Designing an antibody against a FUR family regulator

The surface this antibody covers is a patch of helices and adjoining loops, rich in arginine and lysine, with tyrosine and methionine among them. It belongs to a FUR family transcriptional regulator from Lachnospiraceae.

Target sequence: MSSEQVIDRLKDNGCRITKQRRLIVDVIMGNDHSSCKDIYYQVMAKDKTVGMATVYRMIRVLEDIGVVNRIDMIEINNE

Starting antibody Fv: VH: QVQLVQSGAEVKKPGASVKVSCKAFGYTFTDYFTHWVRQAPGQGLEWVGWIDTEFGETNYAQKFQGRVTMTRDTSISTAYMELSRLRSDDTAVYYCARQDEDGNNIYIWGQGTMVTVSS VL: DIQMTQSPSSVSASVGDRVTIACRASESIYFNVNWYQQRPGKAPQLLIYAADTLASGVPSRFSGSGSGTDFTLTINSLQPEDFATYYCQQQYDLELTFGGGTKLEIK

Here is the predicted structure of the unmutated complex.
Amino acid sequence: MSSEQVIDRLKDNGCRITKQRRLIVDVIMGNDHSSCKDIYYQVMAKDKTVGMATVYRMIRVLEDIGVVNRIDMIEINNE
Amino acid sequence: QVQLVQSGAEVKKPGASVKVSCKAFGYTFTDYFTHWVRQAPGQGLEWVGWIDTEFGETNYAQKFQGRVTMTRDTSISTAYMELSRLRSDDTAVYYCARQDEDGNNIYIWGQGTMVTVSS
Amino acid sequence: DIQMTQSPSSVSASVGDRVTIACRASESIYFNVNWYQQRPGKAPQLLIYAADTLASGVPSRFSGSGSGTDFTLTINSLQPEDFATYYCQQQYDLELTFGGGTKLEIK
Repeated sequence: MSSEQVIDRLKDNGCRITKQRRLIVDVIMGNDHSSCKDIYYQVMAKDKTVGMATVYRMIRVLEDIGVVNRIDMIEINNE
Repeated sequence: QVQLVQSGAEVKKPGASVKVSCKAFGYTFTDYFTHWVRQAPGQGLEWVGWIDTEFGETNYAQKFQGRVTMTRDTSISTAYMELSRLRSDDTAVYYCARQDEDGNNIYIWGQGTMVTVSS
Repeated sequence: DIQMTQSPSSVSASVGDRVTIACRASESIYFNVNWYQQRPGKAPQLLIYAADTLASGVPSRFSGSGSGTDFTLTINSLQPEDFATYYCQQQYDLELTFGGGTKLEIK
């Protein structure tokens, strides 16, 4: 699943797409089986104004719409 | 032009509830979380919680769990905070605040609402 | 919950002085610290976010530094309008917490 397909699914589910949300999606989709903290560090490397809560919230949203699965780490759903 | 306008001062007795309103102007209300922060007289700032105005999801400081309820009415761009079972140490100025454009920082603050709890 | 400890609780200084205010987190919060200024009778205003990034419209005499657990706010060449209370605040955790504040007083 591409980042643009994820963005389209977010829009279809009523989510507003911000610059920071696009960045977080891009990082997540490039990092299968990463922890939330690993995702946060990679996001922060590109934009340090992004907080952990913002990343955690985005991961929760993606889980709710079926894009990712959370066990001990983020698993991208390749359905 | 972007501003948050809060309801007026309240005087309550212990055990009562108070509901403070916060009306948004000059921006799309559902695009940003609304935070609530309080400050007792002569004291520091204390975060109460936030509401996701788009979806209605809330997150409260543990201290207020079970006593605070945050809601919103998107049709009038207004957030609400209700605090129940008031006690004298709930006397404070209550601020609503909007996050910044990037969604990480408390940036725009309302004028504050004084809530006085006295017997 | 993450505790934020500010020091000193108050400081006396003169116009033109350089003042440094410290904030310590109870665990590593990386860069997730904001600084606020509150003048008497007013709502707080954001000064600095992400530990060292100035908010829009904030004068360059304000600066922030630090990462991990130890953070500082520095005011170079104090102006009369800078006599206020300053708060640090973490947003690493979902439950936000403020420091106890530092009151900056004249003399």

Binder residues carry H: for the heavy chain or L: for the light chain, and target residues have no prefix. Numbering runs sequentially along each chain. All structures and effects on binding here are computed, and none has been measured experimentally. Each trial edits the current lead, the best design up to that point.

Trial 1. Problem: Does the H:Asn104 to Gly variant bind less well than the starting design? Solution: No, it is predicted to bind better. This CDR-H3 asparagine hydrogen-bonds to the backbone of Thr49 and Gly51 and rests against Val50. Glycine instead bonds through its backbone to Thr54, while H:Gly103 gains a backbone bond to Gly51 and H:Phe33 meets Ala53. Removing the side chain may let the loop settle closer. The edit is carried forward.

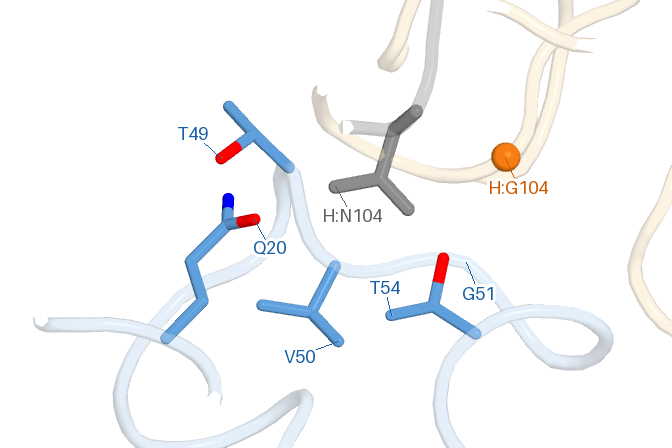
H:Asn104 to Gly near Thr49, Val50, Gly51 and Thr54, with the old side chain gray, the new residue orange and target residues blue. The close-ups each come from a single predicted structure, whose polar contacts are dashed; the description keeps to bonds found in a majority of the models.

Trial 2. Problem: Predict the consequence of L:Asp52 to Trp for target engagement. Solution: Probably far weaker engagement. The CDR-L2 aspartate forms a salt bridge with Lys48, whereas the variant cannot be placed reliably on the target. Lost charge pairing and added bulk are both plausible causes. Aspartate stays.

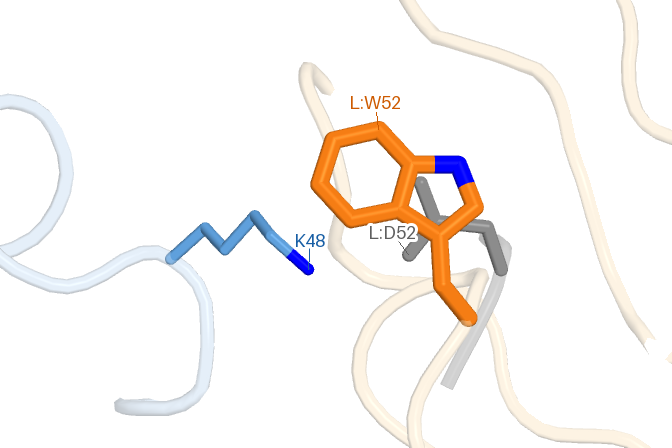
L:Asp52 to Trp beside Lys48.

Trial 3. Problem: Would dropping L:Asn32 to Tyr from the panel mean missing a better binder? Solution: No, drop it; predicted binding declines sharply. The CDR-L1 asparagine hydrogen-bonds to Tyr40, and with tyrosine no dependable complex emerges. A long aromatic side chain probably cannot put its polar group where the short amide does.

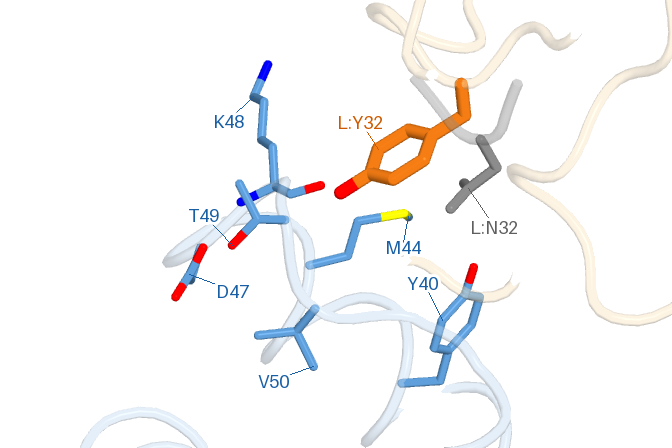
L:Asn32 to Tyr with Tyr40, Met44 and Lys48.

Trial 4. Problem: Is H:Gly104 to Leu harmful or helpful? Solution: Very harmful, according to the prediction. Glycine's backbone bonds to Thr54, but the leucine variant's position is too uncertain to assign contacts. This part of CDR-H3 seems to lack room for a branched side chain, and glycine remains.

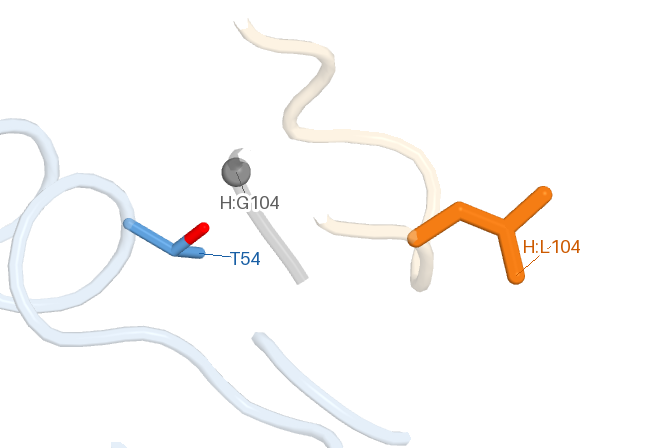
H:Gly104 to Leu near Thr54, with the variant laid onto the earlier design's pose.

Trial 5. Problem: With H:Phe55 to Asp, would the binder hold the target more firmly? Solution: No, it is expected to hold far less firmly. The CDR-H2 phenylalanine lies against Arg60 and Asp64, while the variant has no convincing bound arrangement. Aspartate could in principle pair with Arg60, but it removes a broad packing face and may repel Asp64. The current lead stands.

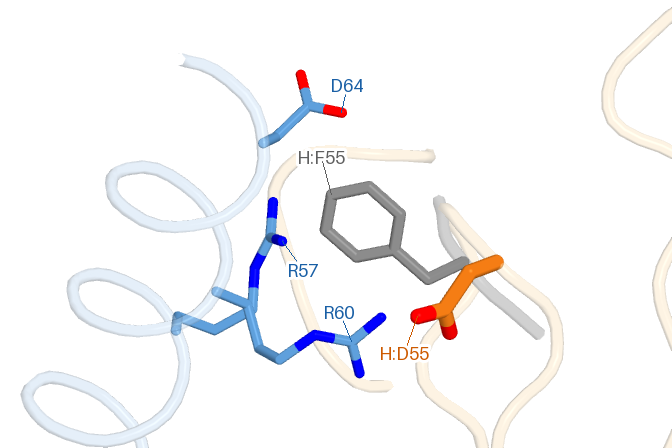
H:Phe55 to Asp near Arg57, Arg60 and Asp64, with the variant laid onto the earlier design's pose.

Trial 6. Problem: Does L:Thr53 to Ile weaken binding relative to the current lead? Solution: No, computed binding improves. In CDR-L2, threonine only grazes Lys48 and Thr49, whereas isoleucine sits against Lys48, plausibly using the hydrocarbon stretch of the lysine side chain. Elsewhere, H:Asp102 gains packing and a hydrogen bond with Thr18, plus a salt bridge with Arg21, so the benefit may not be purely local. This variant becomes the current lead.

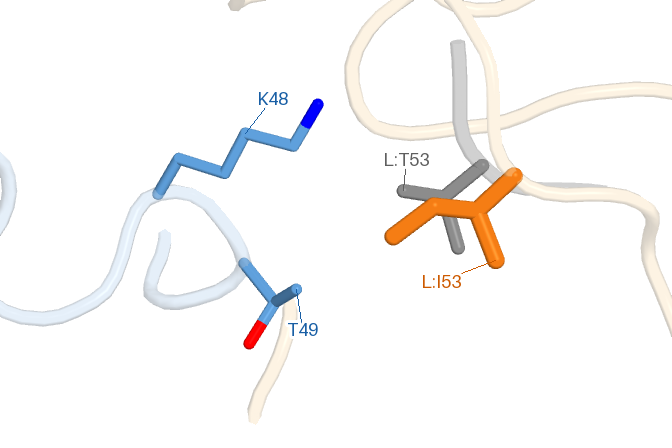
L:Thr53 to Ile beside Lys48 and Thr49.

Trial 7. Problem: What does H:Thr30 to Lys do to target engagement? Solution: Engagement is predicted to stay about the same. Both residues hydrogen-bond to Arg57 through the CDR-H1 backbone, which may explain why the side chain matters little. Threonine is retained.

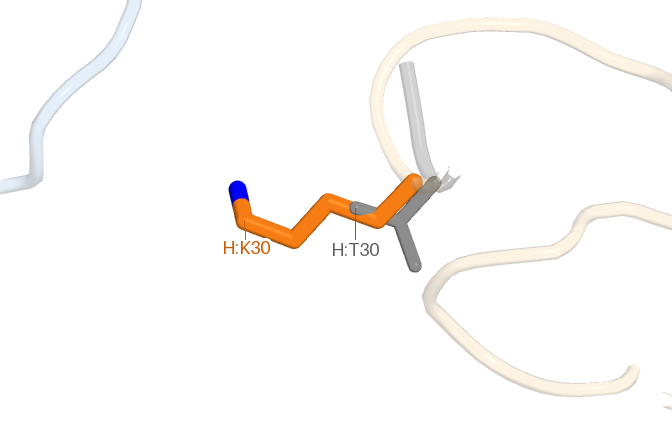
H:Thr30 to Lys, with no target residue close enough to be drawn.

Trial 8. Problem: If L:Tyr30 to Arg is left out, is a better binder overlooked? Solution: No, modelled binding declines. The CDR-L1 tyrosine rests on Met44, but arginine merely brushes Met44 and Ala45. L:Tyr92 also loses its packing with Lys37 and its hydrogen bond to Tyr41. An aromatic ring likely suits methionine better than a flexible, charged side chain does. Tyrosine stays.

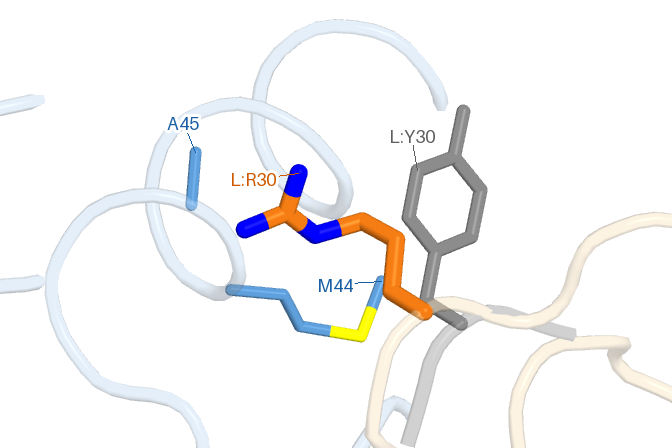
L:Tyr30 to Arg near Met44 and Ala45.

Trial 9. Problem: Does H:Phe55 to His help or harm? Solution: It greatly harms predicted binding. In the current lead, phenylalanine covers Arg60, Val61 and Asp64; with histidine, the complex cannot be modelled with confidence. A smaller, more polar ring is apparently a poor match for this helix face, and the edit is set aside.

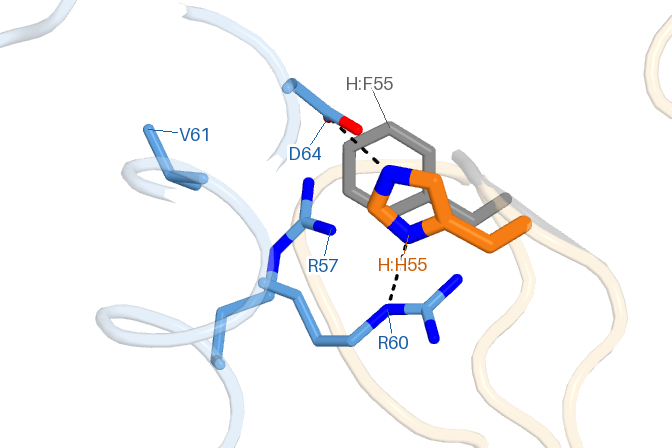
H:Phe55 to His with Arg57, Arg60, Val61 and Asp64.

Trial 10. Problem: Would H:Phe55 to Asp give a firmer hold now that the current lead carries L:Ile53? Solution: No, the expected hold is again much weaker. The ring that meets Arg60, Val61 and Asp64 is removed, and no trustworthy placement results. Together with histidine, this suggests a need for a large nonpolar surface. Phenylalanine remains.

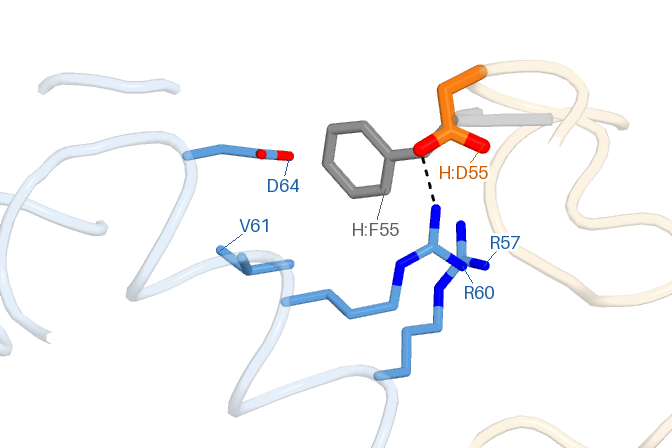
H:Phe55 to Asp with Arg57, Arg60, Val61 and Asp64.

Trial 11. Problem: How well does the L:Tyr92 to Trp variant bind compared with the current lead? Solution: Better, by prediction. The CDR-L3 tyrosine contacts Lys37, Tyr40 and Tyr41, hydrogen-bonding to Tyr41 and, through its backbone, to Lys37. Tryptophan gives up both bonds and lies against Lys37, Tyr40 and Met44, where its larger ring may bury more nonpolar surface. CDR-H3 contacts shift too: H:Glu101 takes over the Arg21 salt bridge from H:Asp102, which leaves Thr18, and backbone bonds form from H:Asp102 to Gly51 and from H:Gly103 to Thr49. The edit is kept.

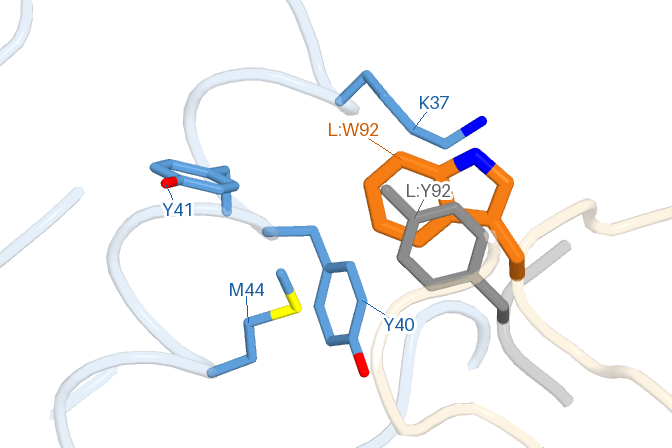
L:Tyr92 to Trp among Lys37, Tyr40, Tyr41 and Met44.

Trial 12. Problem: Predict how H:Gly104 to Val affects target engagement. Solution: Weaker engagement is expected. Glycine now only skims Ala53 and Thr54, and valine makes no consistent target contact. H:Asp52 gains a salt bridge with Arg57, but H:Gly103 loses its backbone bond to Thr49. Since asparagine and leucine also trail glycine, small size or backbone freedom probably matters here. Glycine stays.

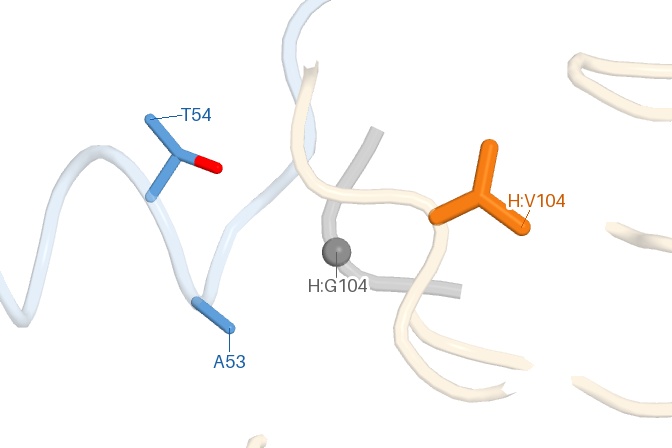
H:Gly104 to Val near Ala53 and Thr54.

Trial 13. Problem: Would omitting L:Glu27 to Gln mean passing up a better binder? Solution: No, it is predicted to bind about the same. Neither residue keeps a contact with the target from this CDR-L1 position, so the charge appears dispensable. The current lead is unchanged.

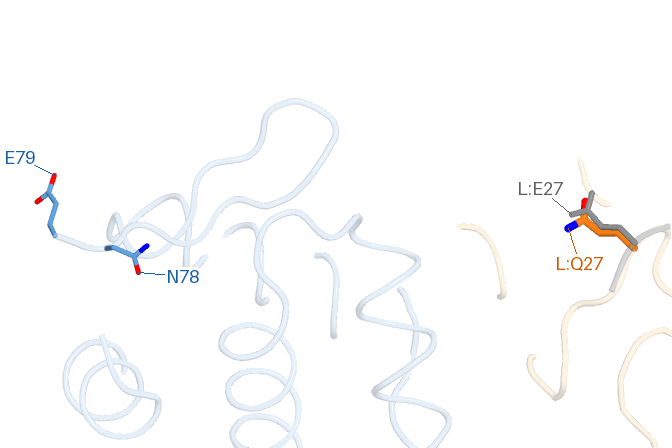
L:Glu27 to Gln with Asn78 and Glu79.

Trial 14. Problem: Is H:Gly103 to Thr helpful or harmful? Solution: Neither, as modelled. This CDR-H3 residue switches its backbone partner from Thr49 to Gly51, and H:Phe33 loses contact with Ala53. One backbone hydrogen bond may roughly compensate for the other. The edit is not carried forward.

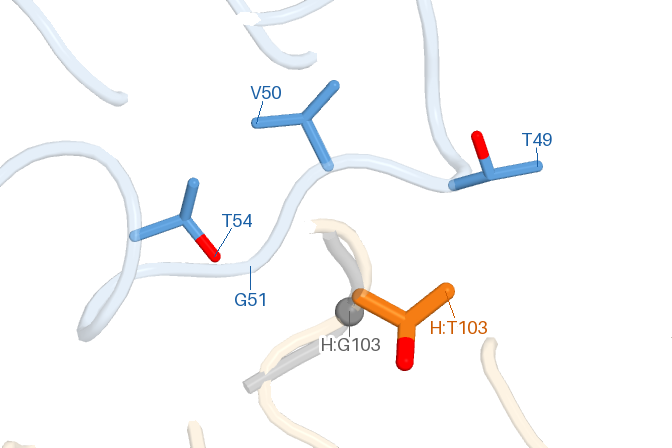
H:Gly103 to Thr near Thr49, Val50, Gly51 and Thr54.

Trial 15. Problem: Given H:Glu57 to Met, would the binder grip more firmly? Solution: No, its predicted grip is far weaker. The CDR-H2 glutamate lies against Tyr56 and hydrogen-bonds to it, whereas methionine settles on Arg60. H:Phe55 loses its own Arg60 contact and H:Gly103 its backbone bond to Thr49, although H:Asp52 gains a salt bridge with Arg57. Methionine may both sacrifice a polar anchor and disturb the neighbouring ring. Glutamate is retained.

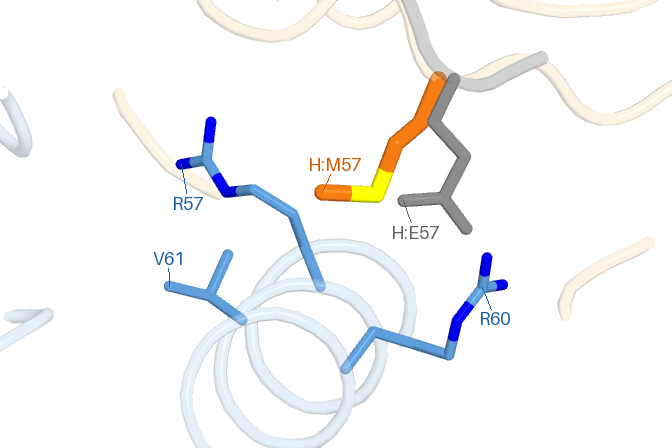
H:Glu57 to Met near Arg57, Arg60 and Val61, with the old binder laid onto the new pose.

The best design overall combines H:Asn104 to Gly, L:Thr53 to Ile and L:Tyr92 to Trp. It is predicted to bind far better than the start, and its interface is modelled with confidence.

Final antibody Fv: VH: QVQLVQSGAEVKKPGASVKVSCKAFGYTFTDYFTHWVRQAPGQGLEWVGWIDTEFGETNYAQKFQGRVTMTRDTSISTAYMELSRLRSDDTAVYYCARQDEDGGNIYIWGQGTMVTVSS VL: DIQMTQSPSSVSASVGDRVTIACRASESIYFNVNWYQQRPGKAPQLLIYAADILASGVPSRFSGSGSGTDFTLTINSLQPEDFATYYCQQQWDLELTFGGGTKLEIK

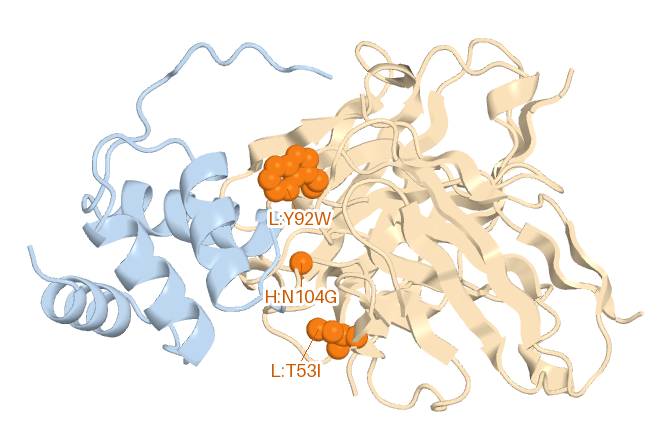
The whole final complex, with the target pale blue, the binder pale orange and the side chains that differ from the start as orange spheres.

Against this target, the predictions favor large aromatic side chains on the helices: H:Phe55 against Arg60, Val61 and Asp64, L:Trp92 against Lys37, Tyr40 and Met44, and L:Tyr30 against Tyr41 and Met44. Around Lys48, they favor a negative charge at L:Asp52 alongside nonpolar packing from L:Ile53. They also prefer hydrogen-bonding partners for two target tyrosines, the short amide of L:Asn32 for Tyr40 and the carboxylate of H:Glu57 for Tyr56.

In CDR-H3, the preferred H:Gly104 accompanies backbone bonds from neighbouring residues to Thr49, Gly51 and Thr54. Other modelled contacts, not tested by edits, include salt bridges from H:Glu101 to Arg16 and Arg21, H:Glu54 to Arg57 and L:Asp93 to Lys37, and the packing of H:Phe33, H:Trp50 and L:Leu94 around Tyr56.

H:Thr30, H:Gly103 and L:Glu27 each tolerate the one replacement tried. The predictions argue against adding a side chain at H:Gly104, putting bulky rings at L:Asn32 or L:Asp52, making H:Phe55 polar, giving L:Tyr30 a positive charge, or trading H:Glu57 for a nonpolar residue.